# Side-chain edits in a minibinder against ribosomal protein uS8

The target was uS8, a protein of the small ribosomal subunit, from a Candidatus Levybacteria bacterium. The site comprised its N-terminal helix, a neighboring strand and the adjoining loops.

Target sequence: MNYLVADFIVRVKNAYLARRQSVVLPFSTLTLAIGKVLVKEGMLASIKEDMTDNKKILHAELRYVRRRPALTQVRVISKPSLRVYVDFREVVTKYRDAVLSVVSTSQGIMSGKEAAKKKVGGELLFSVW

Starting minibinder, 63 residues: SEEEWEIFKNYYQVLTGLPEEEALKKFEKADTEEKRKKLIRKLKKKIPKAPYFNEVYEKFFNQ

Modelled complex:
């Protein structure tokens, strides 16, 4: 269907590189769920859905710490050409150097730390360092 | 066209995980439009169903 993860990440990163305070994105349940994890982990200030011209959109507020972007090095892990699935042990061992890993599980989109606590595995979407 | 080029650089960095300096070197070597198109076509194969990427792709190749 779509590789919305890379699109979302690049658009957020572009907004940070341009030193913007916010970014407007197309709505999807996947990107909203990812954005909520990023807010919880301090890499966005907020995210909300809104309506513009009868279309759902996402409004994400960027977060800067001491004038530095809160989102730093990011890498998409699972790709259409090579899907990457992890169990809950792998996320805390293989990607322990990452500040955040985002995993799509049967119980929803969550951080790697939360997936480990719930003992669920899933598709490793991306990691931040 | 330079706007689109910068966006493609960010896709490349995100998808490969290379440090920004290494990604920049790869993109700086593409100093002709034909080299740029070749690199972007190669990038498209890694992310074939990304709506925003494809939107930028069409804009770049139609200019």
């Amino acid at each position: 269907m779509n590789y919305l993860v890379a699109d979302f990440i690049v658009r957020v990163k572009n907004a940070y590189l341009a030193r913007r305070q916010s970014v407007v994105l197309p709505f999807s349940t996947l990107t909203l769920a990812i954005g909520k994890v990023l807010v919880k982990e301090g890499m966005l200030a907020s995210i909300k859905e809104d309506m513009t011209d009868n279309k759902k959109i996402l409004h994400a507020e960027l977060r800067y710490v001491r004038r530095r972007p809160a989102l730093t090095q990011v890498r998409v892990i699972s790709k259409p050409s090579l899907r990457v699935y992890v169990d809950f042990r792998e996320v805390v061992t293989k990607y322990r150097d990452a500040v955040l890993s985002v995993v799509s599980t049967s119980q929803g989109i969550m951080s790697g730390k939360e997936a480990a606590k719930k003992k669920v595995g899933g598709e490793l979407l991306f990691s931040v360092w | 066209s330079e706007e689109e080029w910068e966006i493609f650089k960010n896709y490349y960095q995100v998808l490969t995980g290379l440090p920004e300096e290494e990604a920049l070197k790869k993109f700086e070597k593409a100093d002709t439009e034909e080299k740029r198109k070749k690199l972007i076509r190669k990038l498209k194969k890694k992310i074939p169903k990304a709506p925003y990427f494809n939107e930028v792709y069409e804009k770049f190749f139609n200019q």

At the start, binder helix 1 lay against the target's helix and strand, while a binder loop and the beginning of helix 4 met target Y3, L4, D7 and R11. All structures and binding effects were computed rather than measured. Each design was built on and compared with the best one so far, termed the reference.

## Helix 1 and the loop before helix 4

The first design, N10Q/V14I in helix 1, came out ahead in the prediction. Binder N10 had hydrogen-bonded to target N14, whereas Q10 lay against target V10 and L17. The larger I14 kept the backbone hydrogen bond to target V76 and the packing on I9 and V76, and exchanged V10 for A6 and V74. Better coverage of this nonpolar surface may explain the gain, although neither edit was tested alone. Both were carried forward.

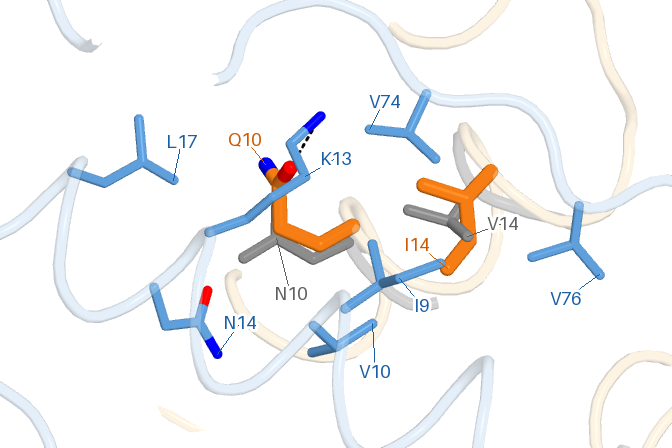
Binder edits N10Q/V14I, with old side chains in gray and new ones in orange, beside target I9, V10, N14, L17, V74 and V76 in blue. Dashes in these pictures mark polar contacts in a single prediction; the text counts only contacts that most of the models share.

With the loop edit K49R, predicted affinity increased greatly. K49 had only grazed target Y3, but R49 formed a backbone-to-backbone hydrogen bond with it. Elsewhere, binder K46 gained a backbone hydrogen bond to target S81, and binder L15 lost its own to target K79. Because the charge was unchanged, arginine may have helped by settling the loop's backbone against the target. This design became the reference.

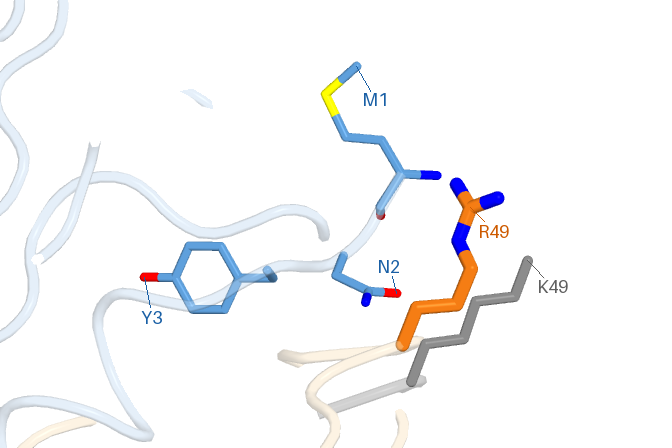
Binder edit K49R beside target M1, N2 and Y3.

K9Y/R49N was strongly disfavored by the calculation. Position 9 in helix 1 made no lasting target contact as either residue. The short, neutral N49 lost the backbone bond to target Y3, and the contacts of binder K46 with target S81 and binder P51 with target N2 also disappeared. Binder L15 traded packing on target K79 for a backbone hydrogen bond. These changes suggested a loosened loop, though R49N was not isolated.

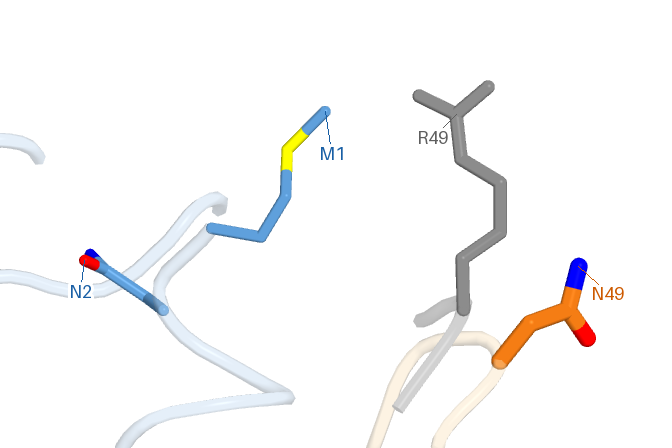
Binder edit R49N with target M1 and N2.

I7V/L18Y also fell far behind in the prediction. Position 7 in helix 1 only brushed target V10 and N14 before and after, while position 18, in the following loop, lost its marginal touch on target Q73. The bond from binder K46 to target S81 was again absent. Such small local changes did not readily explain so large an effect.

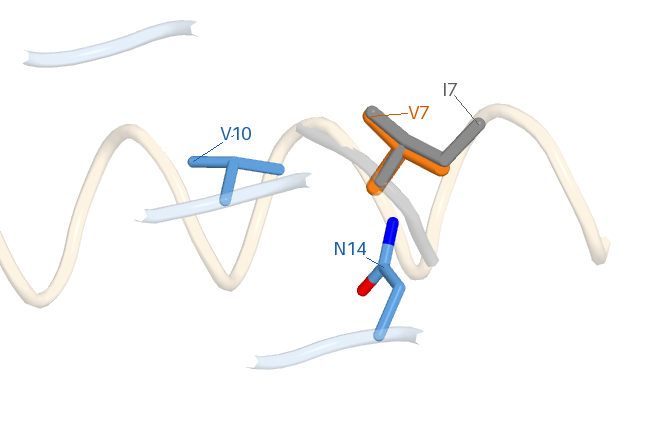
Binder edit I7V near target V10 and N14.

Predicted affinity decreased with L15I alone, at the end of helix 1. Both isomers rested against target V76 and K79, so the contacts did not account for the difference. The reference kept its leucine.

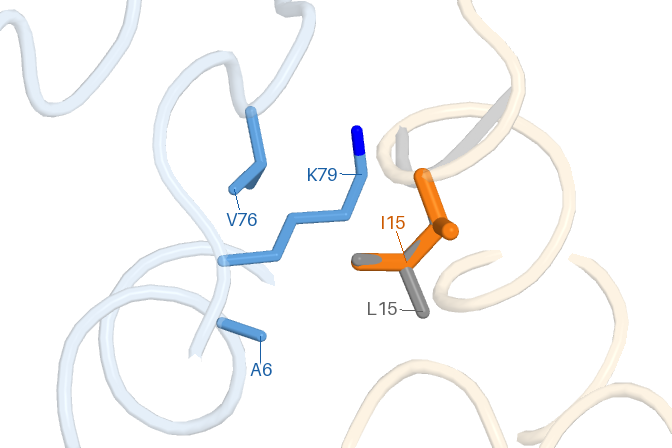
Binder edit L15I with target A6, V76 and K79.

## The helical face around target D7 and V10

The calculation strongly disfavored Y11M/Q13E in helix 1, and gave it no reliable placement on the target. In the reference, binder Y11 covered target A6, D7 and V10 and hydrogen-bonded to D7, while binder Q13 bonded to target K13 and the backbone of V74. Methionine lacks tyrosine's ring and hydroxyl. Glutamate could pair with a lysine, but cannot donate a hydrogen bond as glutamine does. Either loss may have mattered.

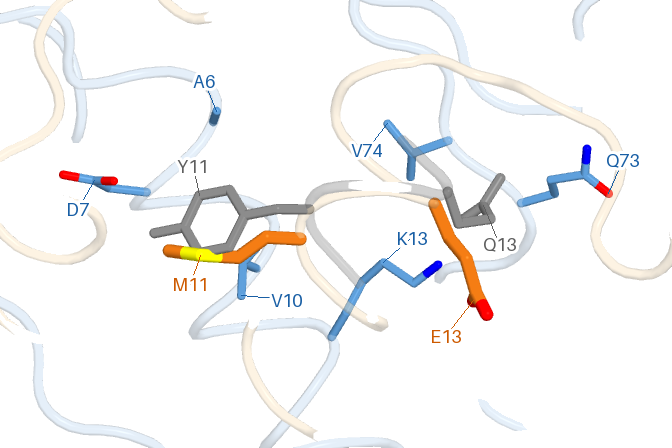
Y11M/Q13E laid onto the reference pose, with target A6, D7, V10, K13 and V74.

Q10A/Y11M likewise came out far behind in the prediction, with its binding mode unresolved. Alanine was presumably too short to reach target V10 and L17 as Q10 had. The recurrence of Y11M was consistent with a need for tyrosine beside target D7, but a second edit accompanied it each time.

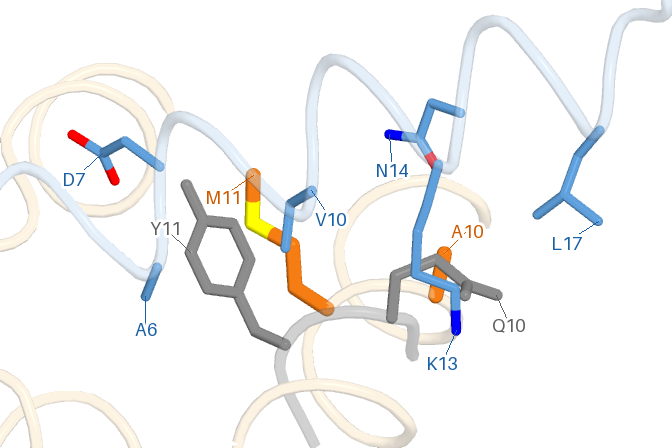
Q10A/Y11M laid onto the reference pose, with target A6, D7, V10, N14 and L17.

For E20D/Y52W, predicted affinity decreased sharply, and no dependable pose emerged. E20 in helix 2 had scarcely reached target Q73. Y52 in helix 4 had been more engaged, lying against target D7 and R11 and bonding to D7 through its backbone. The bulkier indole may have fitted poorly there, although an effect of E20D could not be excluded.

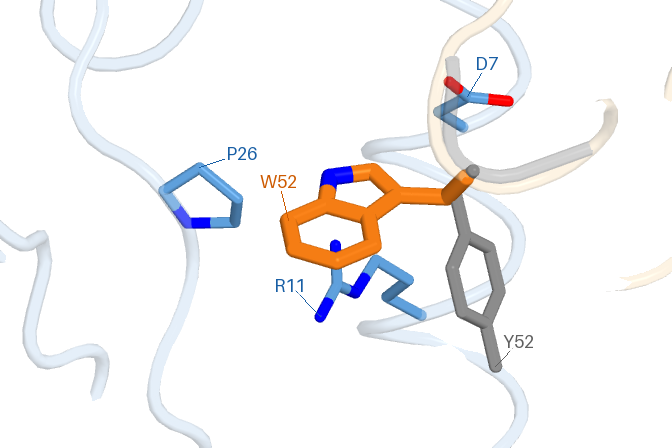
Y52W laid onto the reference pose, with target D7, R11 and P26.

## The helix–strand groove and its flanks

I14Y/R49M was heavily disfavored by the calculation, which could not place the binder with confidence. Binder I14 had occupied a nonpolar groove lined by target A6, I9, V74 and V76, where a large ring with a polar tip might not fit. R49M simultaneously removed the charge from the loop residue that had bonded to target Y3.

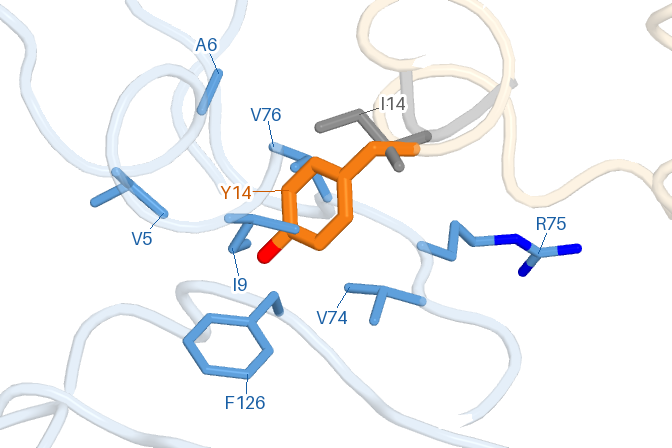
I14Y laid onto the reference pose, among target A6, I9, V74 and V76.

A50L/F53P, at the junction of the loop and helix 4, came out far behind in the prediction and had an uncertain pose. A50 had only skimmed target Y3 and D7, whereas the backbone of F53 had hydrogen-bonded to D7. Proline has no amide hydrogen to offer a carboxylate, which was a plausible cause, and the larger leucine may have added crowding.

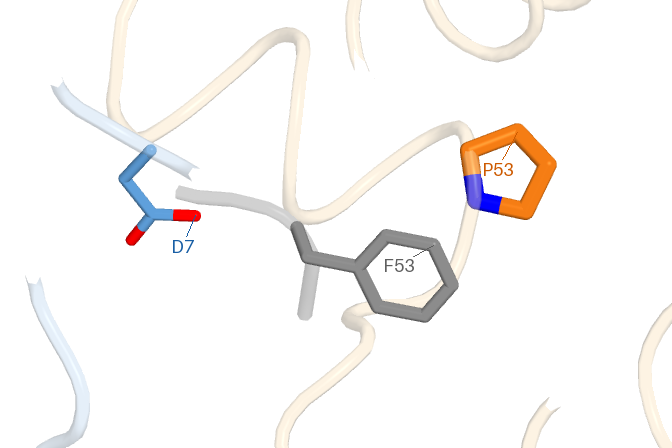
F53P laid onto the reference pose, next to target D7.

The single edit Q10L brought a large decrease in predicted affinity. Leucine might have seemed suited to target V10 and L17, against which Q10 had packed, yet it held no stable contact. The binder shifted, losing the contacts of its I47 and R49 with target Y3 and of its P48 with target P80. A polar amide, present in both asparagine and glutamine, may have helped to define the original orientation.

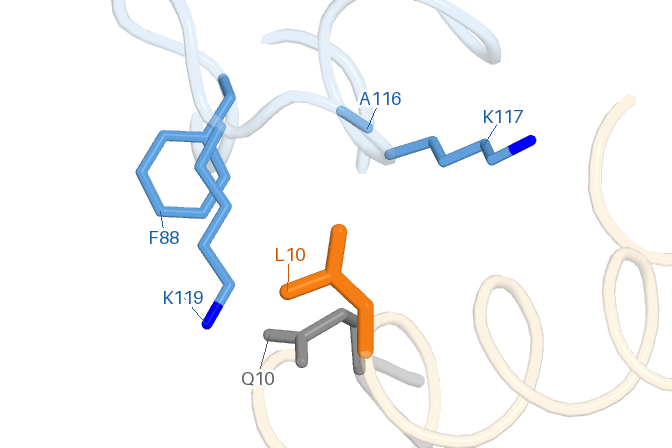
Q10L, with the old binder laid onto the new pose, near target F88, A116, K117 and K119.

I14L/I47F was strongly disfavored by the calculation and yielded no trustworthy complex. Leucine retained the volume of I14 but moved its branch point, possibly spoiling the fit in the groove. In the loop, a rigid ring replaced the isoleucine that had rested on target Y3. Preserving hydrophobicity was not enough, though the responsible edit remained unknown.

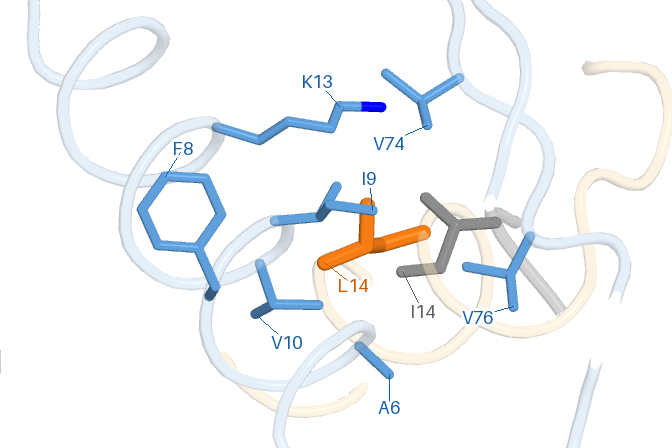
I14L laid onto the reference pose, among target A6, I9, V10, V74 and V76.

K9Y/L15I, both in helix 1, came out ahead in the prediction and became the reference. Y9 made no persistent target contact, and I15 touched target V76 and K79 just as leucine had. Because L15I alone had fallen behind the same reference, K9Y appeared to help in the presence of I15. The contacts did not show why; an effect within the binder was one possibility.

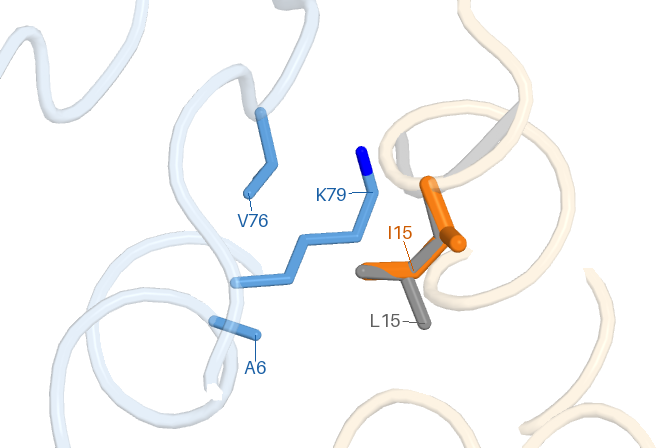
Binder edit L15I in the K9Y/L15I design, with target A6, V76 and K79.

On this background, I14R decreased predicted affinity greatly and left the binder without a well-defined pose. A long, charged side chain was probably costly to bury among target A6, I9, V74 and V76. This single edit gave the most direct evidence that the groove preferred a compact nonpolar residue.

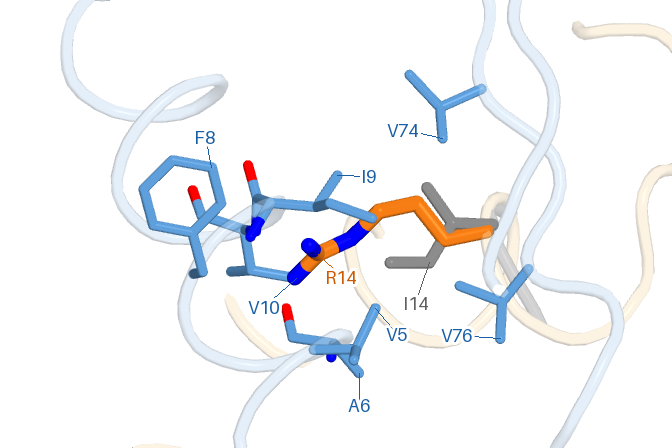
I14R laid onto the reference pose, among target A6, I9, V10, V74 and V76.

## Polar contacts around the groove

The calculation put Q13Y/L18Y far behind, with no convincing placement. In the current reference, binder Q13 hydrogen-bonded to target K13, and the backbone of binder L18 bonded to target Q73. Aromatic rings may have been too bulky for this edge of the site. Both positions had been edited in earlier disfavored designs, but never alone.

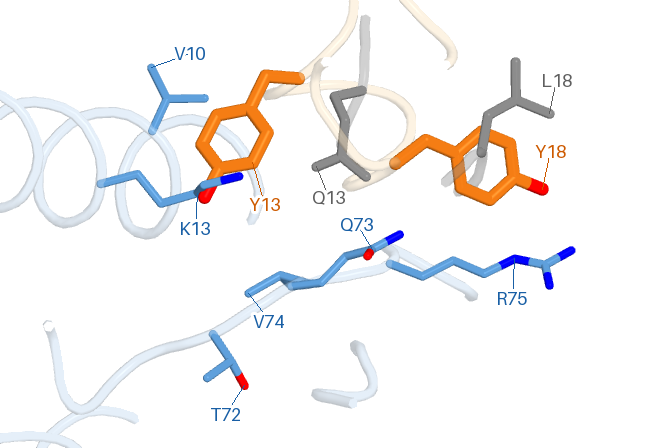
Q13Y/L18Y laid onto the reference pose, with target K13, Q73, V74 and R75.

R49Y/Y52D was also strongly disfavored by the calculation, and its pose was unreliable. Binder R49 had lain against target M1 in addition to its backbone bond with Y3. Y52D removed the ring that covered target D7 and R11 and introduced a negative charge near D7. Lost packing at either position, or charge repulsion, could have contributed.

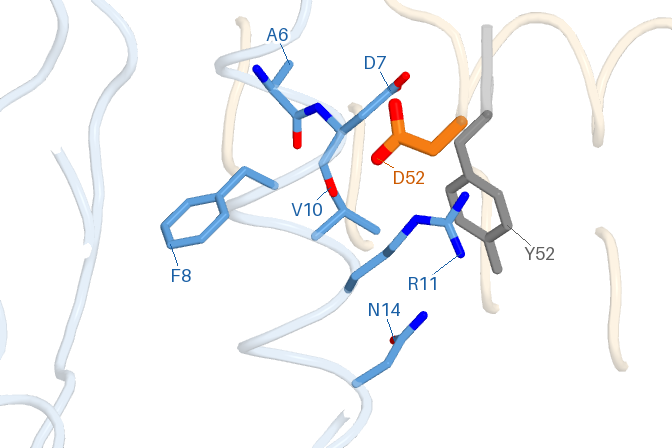
Y52D laid onto the reference pose, with target D7, V10, R11 and N14.

## The interface as a whole

The best design carried K9Y/N10Q/V14I/L15I/K49R. It came out far ahead of the start in the prediction, and its interface was modelled with confidence.

Final sequence: SEEEWEIFYQYYQIITGLPEEEALKKFEKADTEEKRKKLIRKLKKKIPRAPYFNEVYEKFFNQ

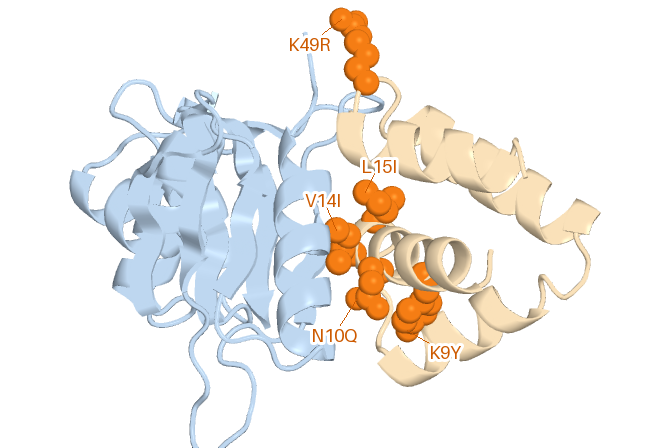
The final complex, with the target in pale blue, the binder in pale orange and side chains differing from the start as orange spheres.

Along binder helix 1, the predictions favored a compact, β-branched nonpolar residue at position 14, seated in the groove and bonded through its backbone to target V76. Around it, they favored glutamine at 10 against target V10 and L17, tyrosine at 11 beside target D7, and glutamine at 13 reaching target K13. An aliphatic residue at 15 covered target V76 and K79, with isoleucine favored only alongside binder Y9.

In the other half of the interface, arginine at binder position 49 gave the clearest predicted gain. It joined binder I47 at target Y3, while binder K46, P48 and P51 met target S81, P80 and N2/L4, respectively. The backbones of binder Y52 and F53 engaged target D7, and the Y52 ring lay against D7 and R11.

The predictions argued directly against arginine at 14 and leucine at 10. On the weaker evidence of paired edits, they also discouraged leucine or tyrosine at 14, tyrosine at 18, proline at 53, and the tested replacements of binder Y11, Q13, I47, R49 and Y52.